Our target is a peptidoglycan recognition protein family domain-containing protein from bacteria.

Here is its sequence: MRKINEIIVHCTATQDGKNIKVEDINRWHKERGWNMIGYHYVVYLDGSVHVGRSEEQIGAHCLKHNTNSIGVVYVGGLDTEGRPKDTRTEAQKKGLRQILTELKRKYPKATIHSHKDFAPKACPSFDATKEYKDIK

And here is the starting antibody Fv, its heavy chain (HC) and light chain (LC) each numbered sequentially: VH: QVQLVQSGAEVKKPGASVKVSCKGSGYSDPPDETHWVRQAPGQRLEWIGEIETGASYAKYNQKFKGRVTLTVDISASTAYMELSSLRSEDTAVYYCAREGPSPDIPMGIWGQGTLVTVSS VL: DVVMTQSPLSLPVTPGEPASISCRSSQSVTNKYGVSYVNWYLQKPGQSPQLLIYGADDRYSGVPDRFSGSGSGTDFTLKISRVEAEDVGVYYCMQATHTPATFGQGTKVEIK

This is the structural model for those sequences.
């Protein structure tokens, strides 16, 4: 079982309302030369949570932070003009909080972070570090 | 594997515009970022700007703001850099570079370069 | 803009000997979480830049282990433990922690 110190929240960086599935992300990441999808969990527009890469596997989602982290991505993160925007549906807000709460229970010493904490990017288009600080 | 293939060399006169294309096999996904960099003869590499796939906006080096436009055509898996009001000092090799292959590695994958020559 | 200053600018080497290239930034390129977006590239004659080191100290897949990077803050170093003939070319450091991304002047490594 991998040691997990961080749970890192991402967006797919796709336009508001665009329906992206695990299979789409998996195809994109394989085209980049990876074996499979780099995120561990994907939160769909309907708020449902789907498994990407197994938690036992090291992810491919955040430079310098993959070895000891879990990557959680929600579908969206850009407005219809491609600018960073918090596009989470109400269902996604619930689904995200649910999976992060479950992961925090499993890894109680892990801290929850935004991708932008570790990268010069807008991802996940909201401040997940601040928003989920209450999850214990 | 992502590969970046750029359009061929161009010869332009001062005052003209040039549009360089950068075709990648991975542009069907929203790539994190496509960067453009140039290298004038004997000079260091100079960052021009970056654009995210699906985005209608780009970030530009202030040196080029007003003369450069970055775009992405997702259906063609192609990024474009257009530079207008060309001057002889714009003679350079223009590169596209993409994040990867791992996440958050800026400019990890490079195109082969496109020589743009500006002469009267 | 962050100025990246390389030293030396010319580095004649004997094959089998070590080489060291310094890159200094005009301000810290290490963010508040300790991440430095500093890359090292080799540009061989007639080729585009190729990635050697990312994140200041991580060797890109397929790069020989004779290459290593180190540093934080404003000071970064690329080392080649034993230079080989195939290592000739111009080496660049680049920072992407701050916008615009900026490159060093280049260090030309050549066989003497």

Every structure and every effect on binding here is computed rather than measured.

We begin with LC Asp58Asn, in CDR-L2, where the aspartate lies against target Lys64 and forms a salt bridge with it. With this edit, the binder's predicted affinity falls. The mutant cannot be placed on the target with confidence, so its contacts are uncertain, but the missing negative charge is a plausible cause. We keep the aspartate.

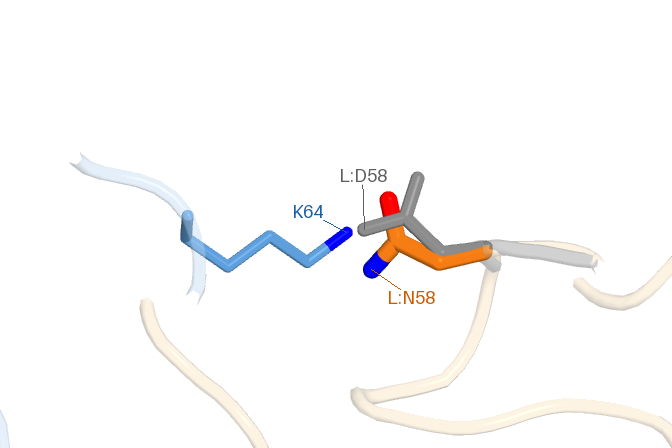
LC Asp58Asn is overlaid on the earlier pose beside target Lys64, with the old side chain gray, the new one orange and the target blue. Each close-up shows one of several predicted models, with close polar atoms joined by dashes; the description keeps to bonds found in a majority of the models.

Next is HC Pro103Tyr, in CDR-H3, where the proline rests on target Trp34 and His61. In terms of predicted binding, this is an improvement over the best design so far. The tyrosine keeps those partners, reaches target His29 and Arg32, and hydrogen-bonds to that His29. A large ring with a polar tip probably fills space that proline leaves empty. We carry it forward.

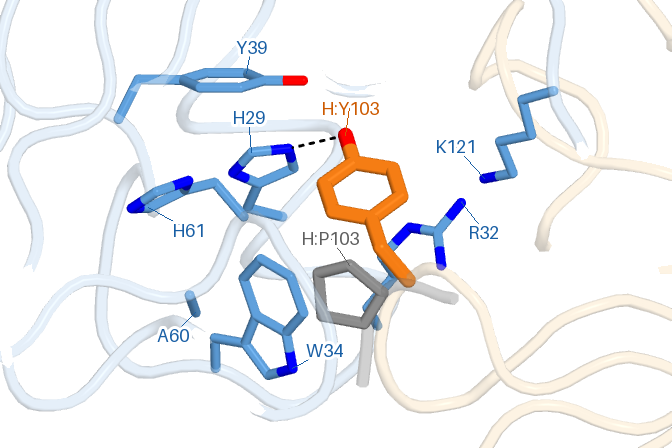
HC Pro103Tyr is shown with target His29, Arg32, Trp34 and His61.

Now take LC Ala96Leu, in CDR-L3, where the alanine only grazes target Pro120. Predicted affinity for this mutant is compromised. The leucine finds no lasting partner, and LC Tyr37 loses its packing against target Phe118. The added bulk may disturb neighboring binder residues, and alanine stays.

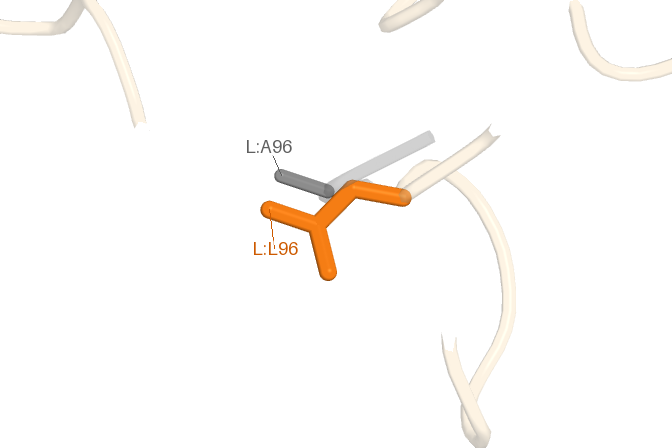
LC Ala96Leu is shown with no target residue near enough to draw.

In CDR-H2 we have HC Ser56Thr, at a serine that just brushes target Glu81. The prediction classes this mutant as affinity-neutral. Threonine lies against that glutamate and hydrogen-bonds to its backbone, while HC Tyr103 gains a hydrogen bond to target Tyr39. However, LC Tyr33 loses its hydrogen bond to target Asp117, and LC Tyr37 its packing against target Phe118. The gains and losses may cancel, and we retain serine.

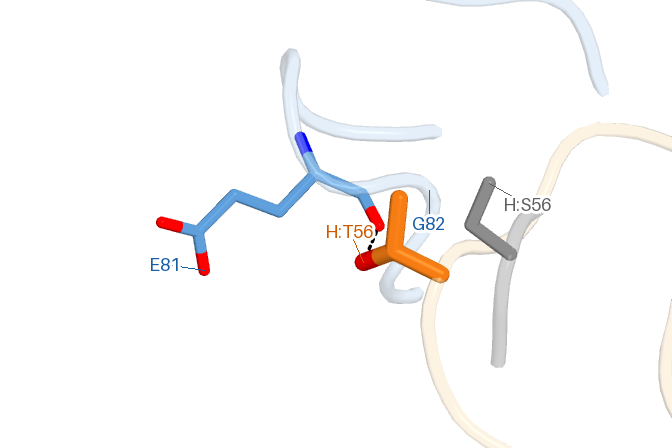
HC Ser56Thr appears beside target Glu81 and Gly82.

Consider HC Tyr103Gly, at the ring that touches target His29, Arg32, Trp34 and His61. Relative to the best design so far, modelled affinity is lowered. Glycine makes no stable contact. Elsewhere, HC Asp29 switches its salt bridge from target Arg32 to Lys18, and HC Tyr57 meets target Pro84. The likeliest cost is the vacated space, perhaps along with a floppier loop. Tyrosine stays.

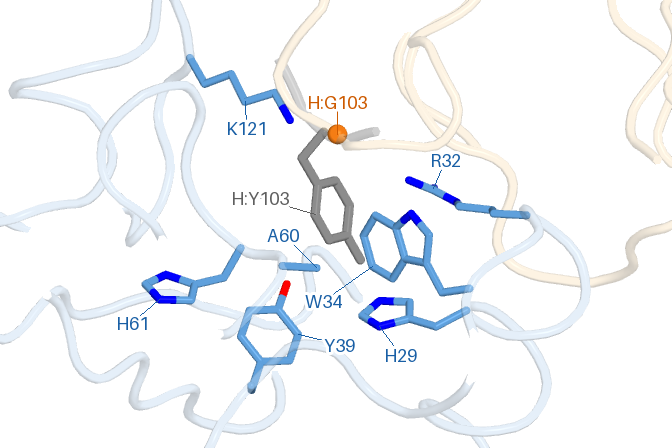
HC Tyr103Gly is drawn among target His29, Arg32, Trp34 and His61.

Next door is HC Asp104His. This aspartate forms a salt bridge with target Lys121, hydrogen-bonds to target His115 and the Leu63 backbone, and nestles against target Leu63 and Ala119. The mutant is predicted to bind far worse than the best design so far. It yields no reliable pose, so we can only infer that a bulkier, mostly neutral ring cannot stand in for a compact carboxylate. We keep the aspartate.

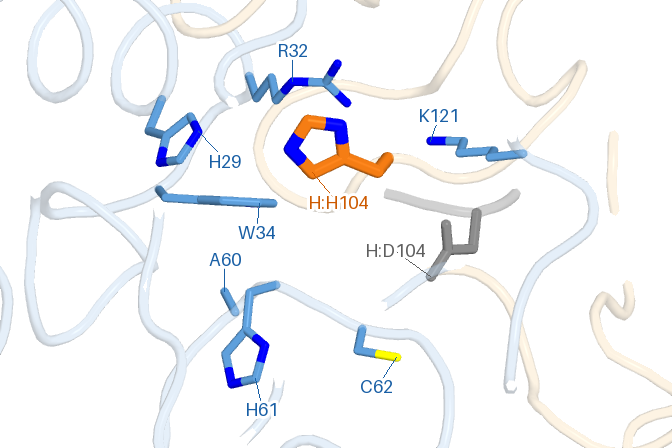
HC Asp104His is overlaid on the earlier pose, with target residues including His61, Cys62 and Lys121.

With HC Tyr103Asp we return to the tyrosine that hydrogen-bonds to target His29 and leans on target Arg32, Trp34 and His61. The binder takes this edit, and its computed affinity falls. What remains at this position is a hydrogen bond from its backbone to target Lys121. Aspartate is probably too small to cover the same surface, and the edit is dropped.

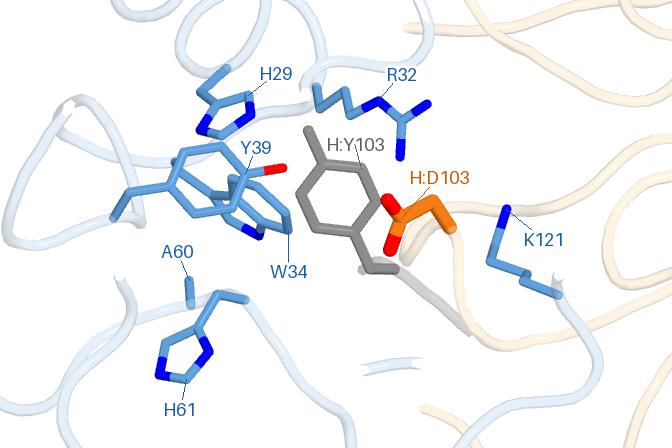
HC Tyr103Asp is shown with target His29, Trp34, His61 and Lys121.

Over in CDR-H1, HC Asp29Gln replaces a residue that rests on target Trp28 and forms a salt bridge with target Arg32. In terms of predicted binding, it is neither a gain nor a loss. Glutamine keeps the tryptophan contact without the salt bridge, and HC Tyr57 picks up target Pro84. The charge seems dispensable in this setting, perhaps because packing makes up for it. The best design so far keeps its aspartate.

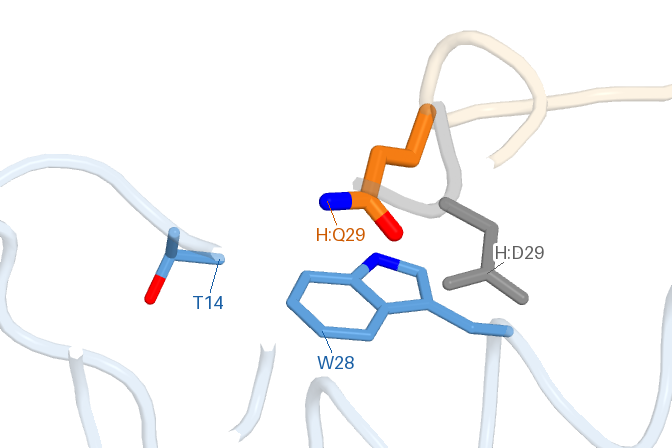
HC Asp29Gln appears near target Thr14 and Trp28, with the earlier binder overlaid on the new pose.

In the same loop comes HC Pro31Gln, where the proline sits against target Ala13. Predicted affinity for this mutant is greatly improved. Glutamine hydrogen-bonds to the backbone of target Cys11 and to target Tyr39, and HC Asp29 now also presses against target Arg32. A long amide side chain probably satisfies polar groups that proline cannot bond to. HC Gln31 joins HC Tyr103 in the best design so far.

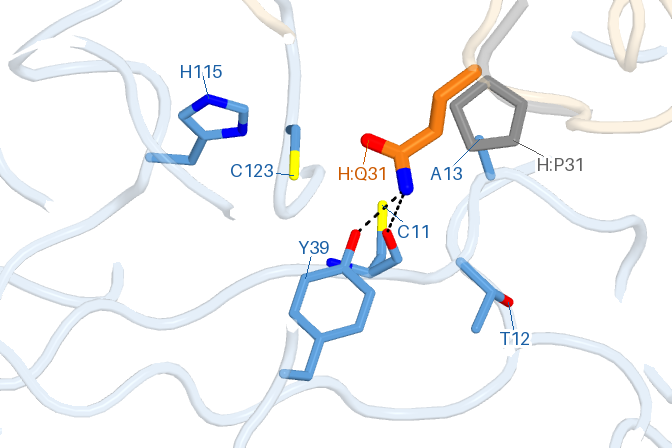
HC Pro31Gln is drawn with target Cys11, Ala13 and Tyr39.

On this new background we revisit HC Ser56Thr, with the serine now hydrogen-bonded to the backbone of target Glu81. The mutant's computed classification is affinity-neutral. Threonine makes the same bond, which suggests that the hydroxyl does the work and the extra methyl adds little. Serine remains.

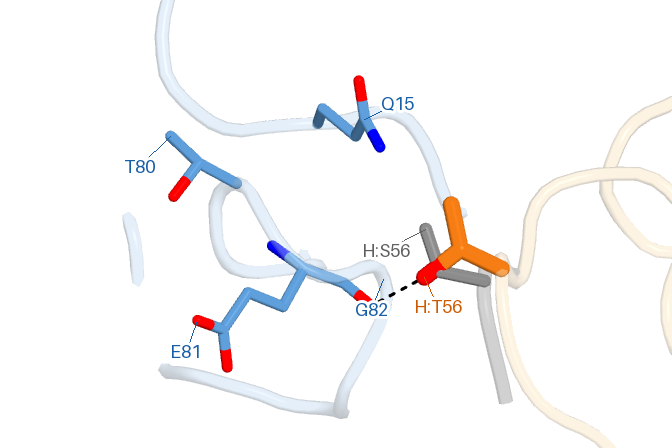
HC Ser56Thr is shown near target Gln15, Thr80, Glu81 and Gly82.

Consider LC Tyr37Leu, in CDR-L1. The tyrosine lies along target Phe118, Ala119 and Pro120, hydrogen-bonding to the backbone at Phe118 and Ala119. Relative to the best design so far, expected affinity is neither raised nor lowered. Yet leucine retains only the contact with target Pro120, so the contacts do not explain this result. We stay with tyrosine.

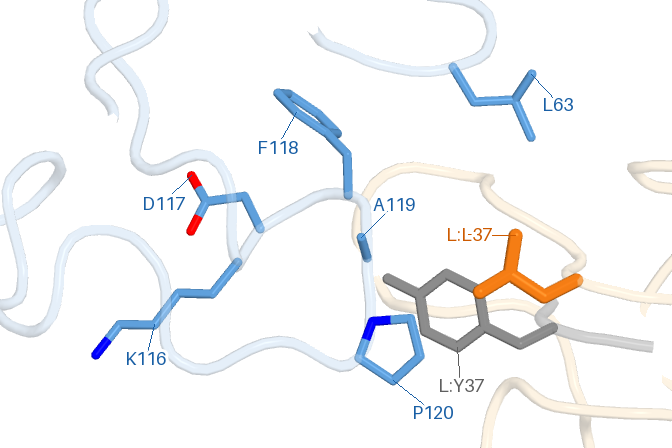
LC Tyr37Leu appears alongside target Phe118, Ala119 and Pro120.

Back in CDR-H3, HC Asp104Ser changes the aspartate that pairs with target Lys121 and engages target Leu63, His115 and Ala119. Against the best design so far, this mutant is predicted to bind far worse. Serine hardly reaches any of those residues. HC Gln31 and HC Glu33 pick up interactions with target Lys121, apparently without compensating. Taken with the histidine mutant, this suggests that the site needs both the charge and the shape of aspartate, which we keep.

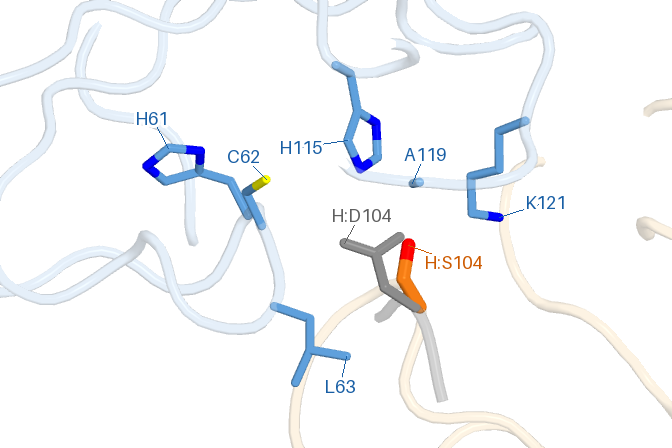
HC Asp104Ser is drawn among target Leu63, His115, Ala119 and Lys121.

HC Tyr103Asp now comes up with HC Gln31 in place, the tyrosine still touching target His29, Arg32, Trp34 and His61. Modified in this way, the binder loses predicted affinity. The aspartate does contact target Trp34, Ala60, His61 and Cys62, and hydrogen-bonds to that cysteine's backbone. But it misses target His29 and Arg32, and the losses elsewhere include the hydrogen bonds from HC Gln31 to target Tyr39 and from LC Tyr37 to target Ala119. Its new contacts seem to come at the expense of the wider fit, and tyrosine stays.

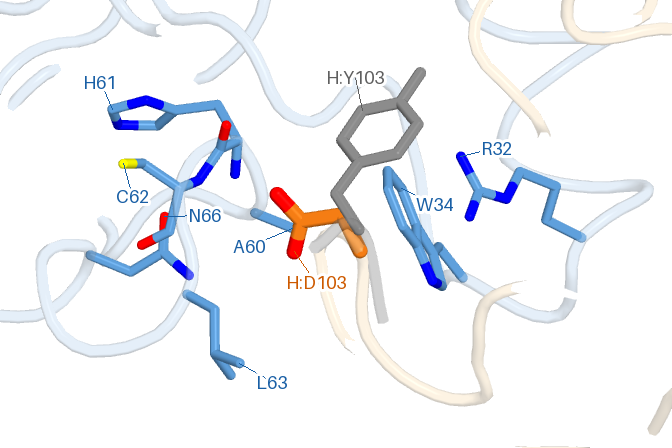
HC Tyr103Asp is shown with target Trp34, Ala60, His61 and Cys62.

Now take HC Asp29Ser, where the aspartate lies against target Trp28 and Arg32 and forms a salt bridge with the arginine. In terms of predicted binding, this is a step backward from the best design so far. Serine keeps only the tryptophan contact, and HC Glu99 also loses its salt bridge to target Arg32. New contacts from HC Gln31 to target Thr12 and from the HC Pro101 backbone to target Arg32 apparently fall short. Since glutamine is tolerated on the earlier background, charge alone may not be the reason, and size or context could matter too. We keep the aspartate.

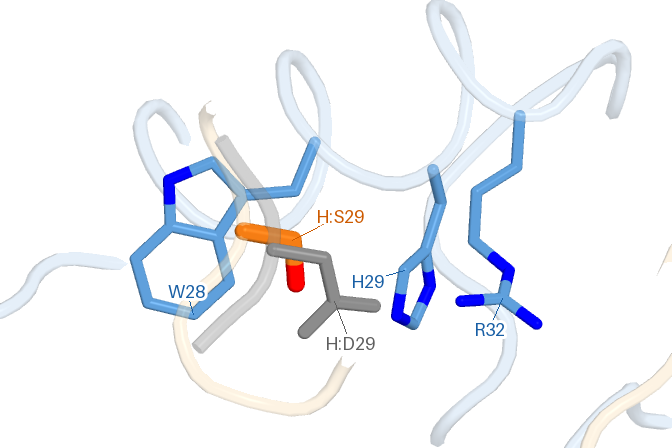
HC Asp29Ser appears beside target Trp28, His29 and Arg32.

The best design overall is therefore HC Pro31Gln + HC Pro103Tyr, which has a confidently modelled interface and is predicted to bind far better than the start.

Here is its sequence: VH: QVQLVQSGAEVKKPGASVKVSCKGSGYSDPQDETHWVRQAPGQRLEWIGEIETGASYAKYNQKFKGRVTLTVDISASTAYMELSSLRSEDTAVYYCAREGPSYDIPMGIWGQGTLVTVSS VL: DVVMTQSPLSLPVTPGEPASISCRSSQSVTNKYGVSYVNWYLQKPGQSPQLLIYGADDRYSGVPDRFSGSGSGTDFTLKISRVEAEDVGVYYCMQATHTPATFGQGTKVEIK

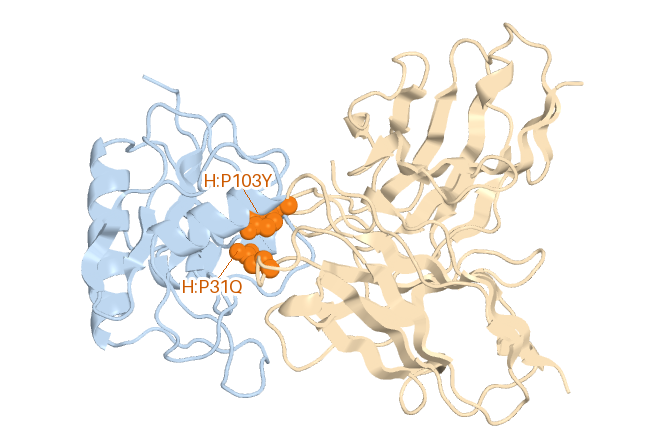
The whole complex shows the target in pale blue and the binder in pale orange, with HC Gln31 and HC Tyr103 as orange spheres.

So what does this target want from a binder? The predictions favor an aspartate at HC 104, held by target Lys121, His115 and the Leu63 backbone. At HC 103 they favor a large aromatic with a polar tip, spanning target His29, Arg32, Trp34 and His61. At HC 31 they favor a glutamine, whose amide reaches target Cys11 and Tyr39. Supporting these are an acid at LC 58, facing target Lys64, and aspartate or possibly glutamine at HC 29, against target Trp28.

The predictions tolerate threonine at HC 56 and leucine at LC 37, with no gain from either. They argue against histidine or serine at HC 104, small side chains at HC 103, serine at HC 29, asparagine at LC 58, and the bulk of leucine at LC 96.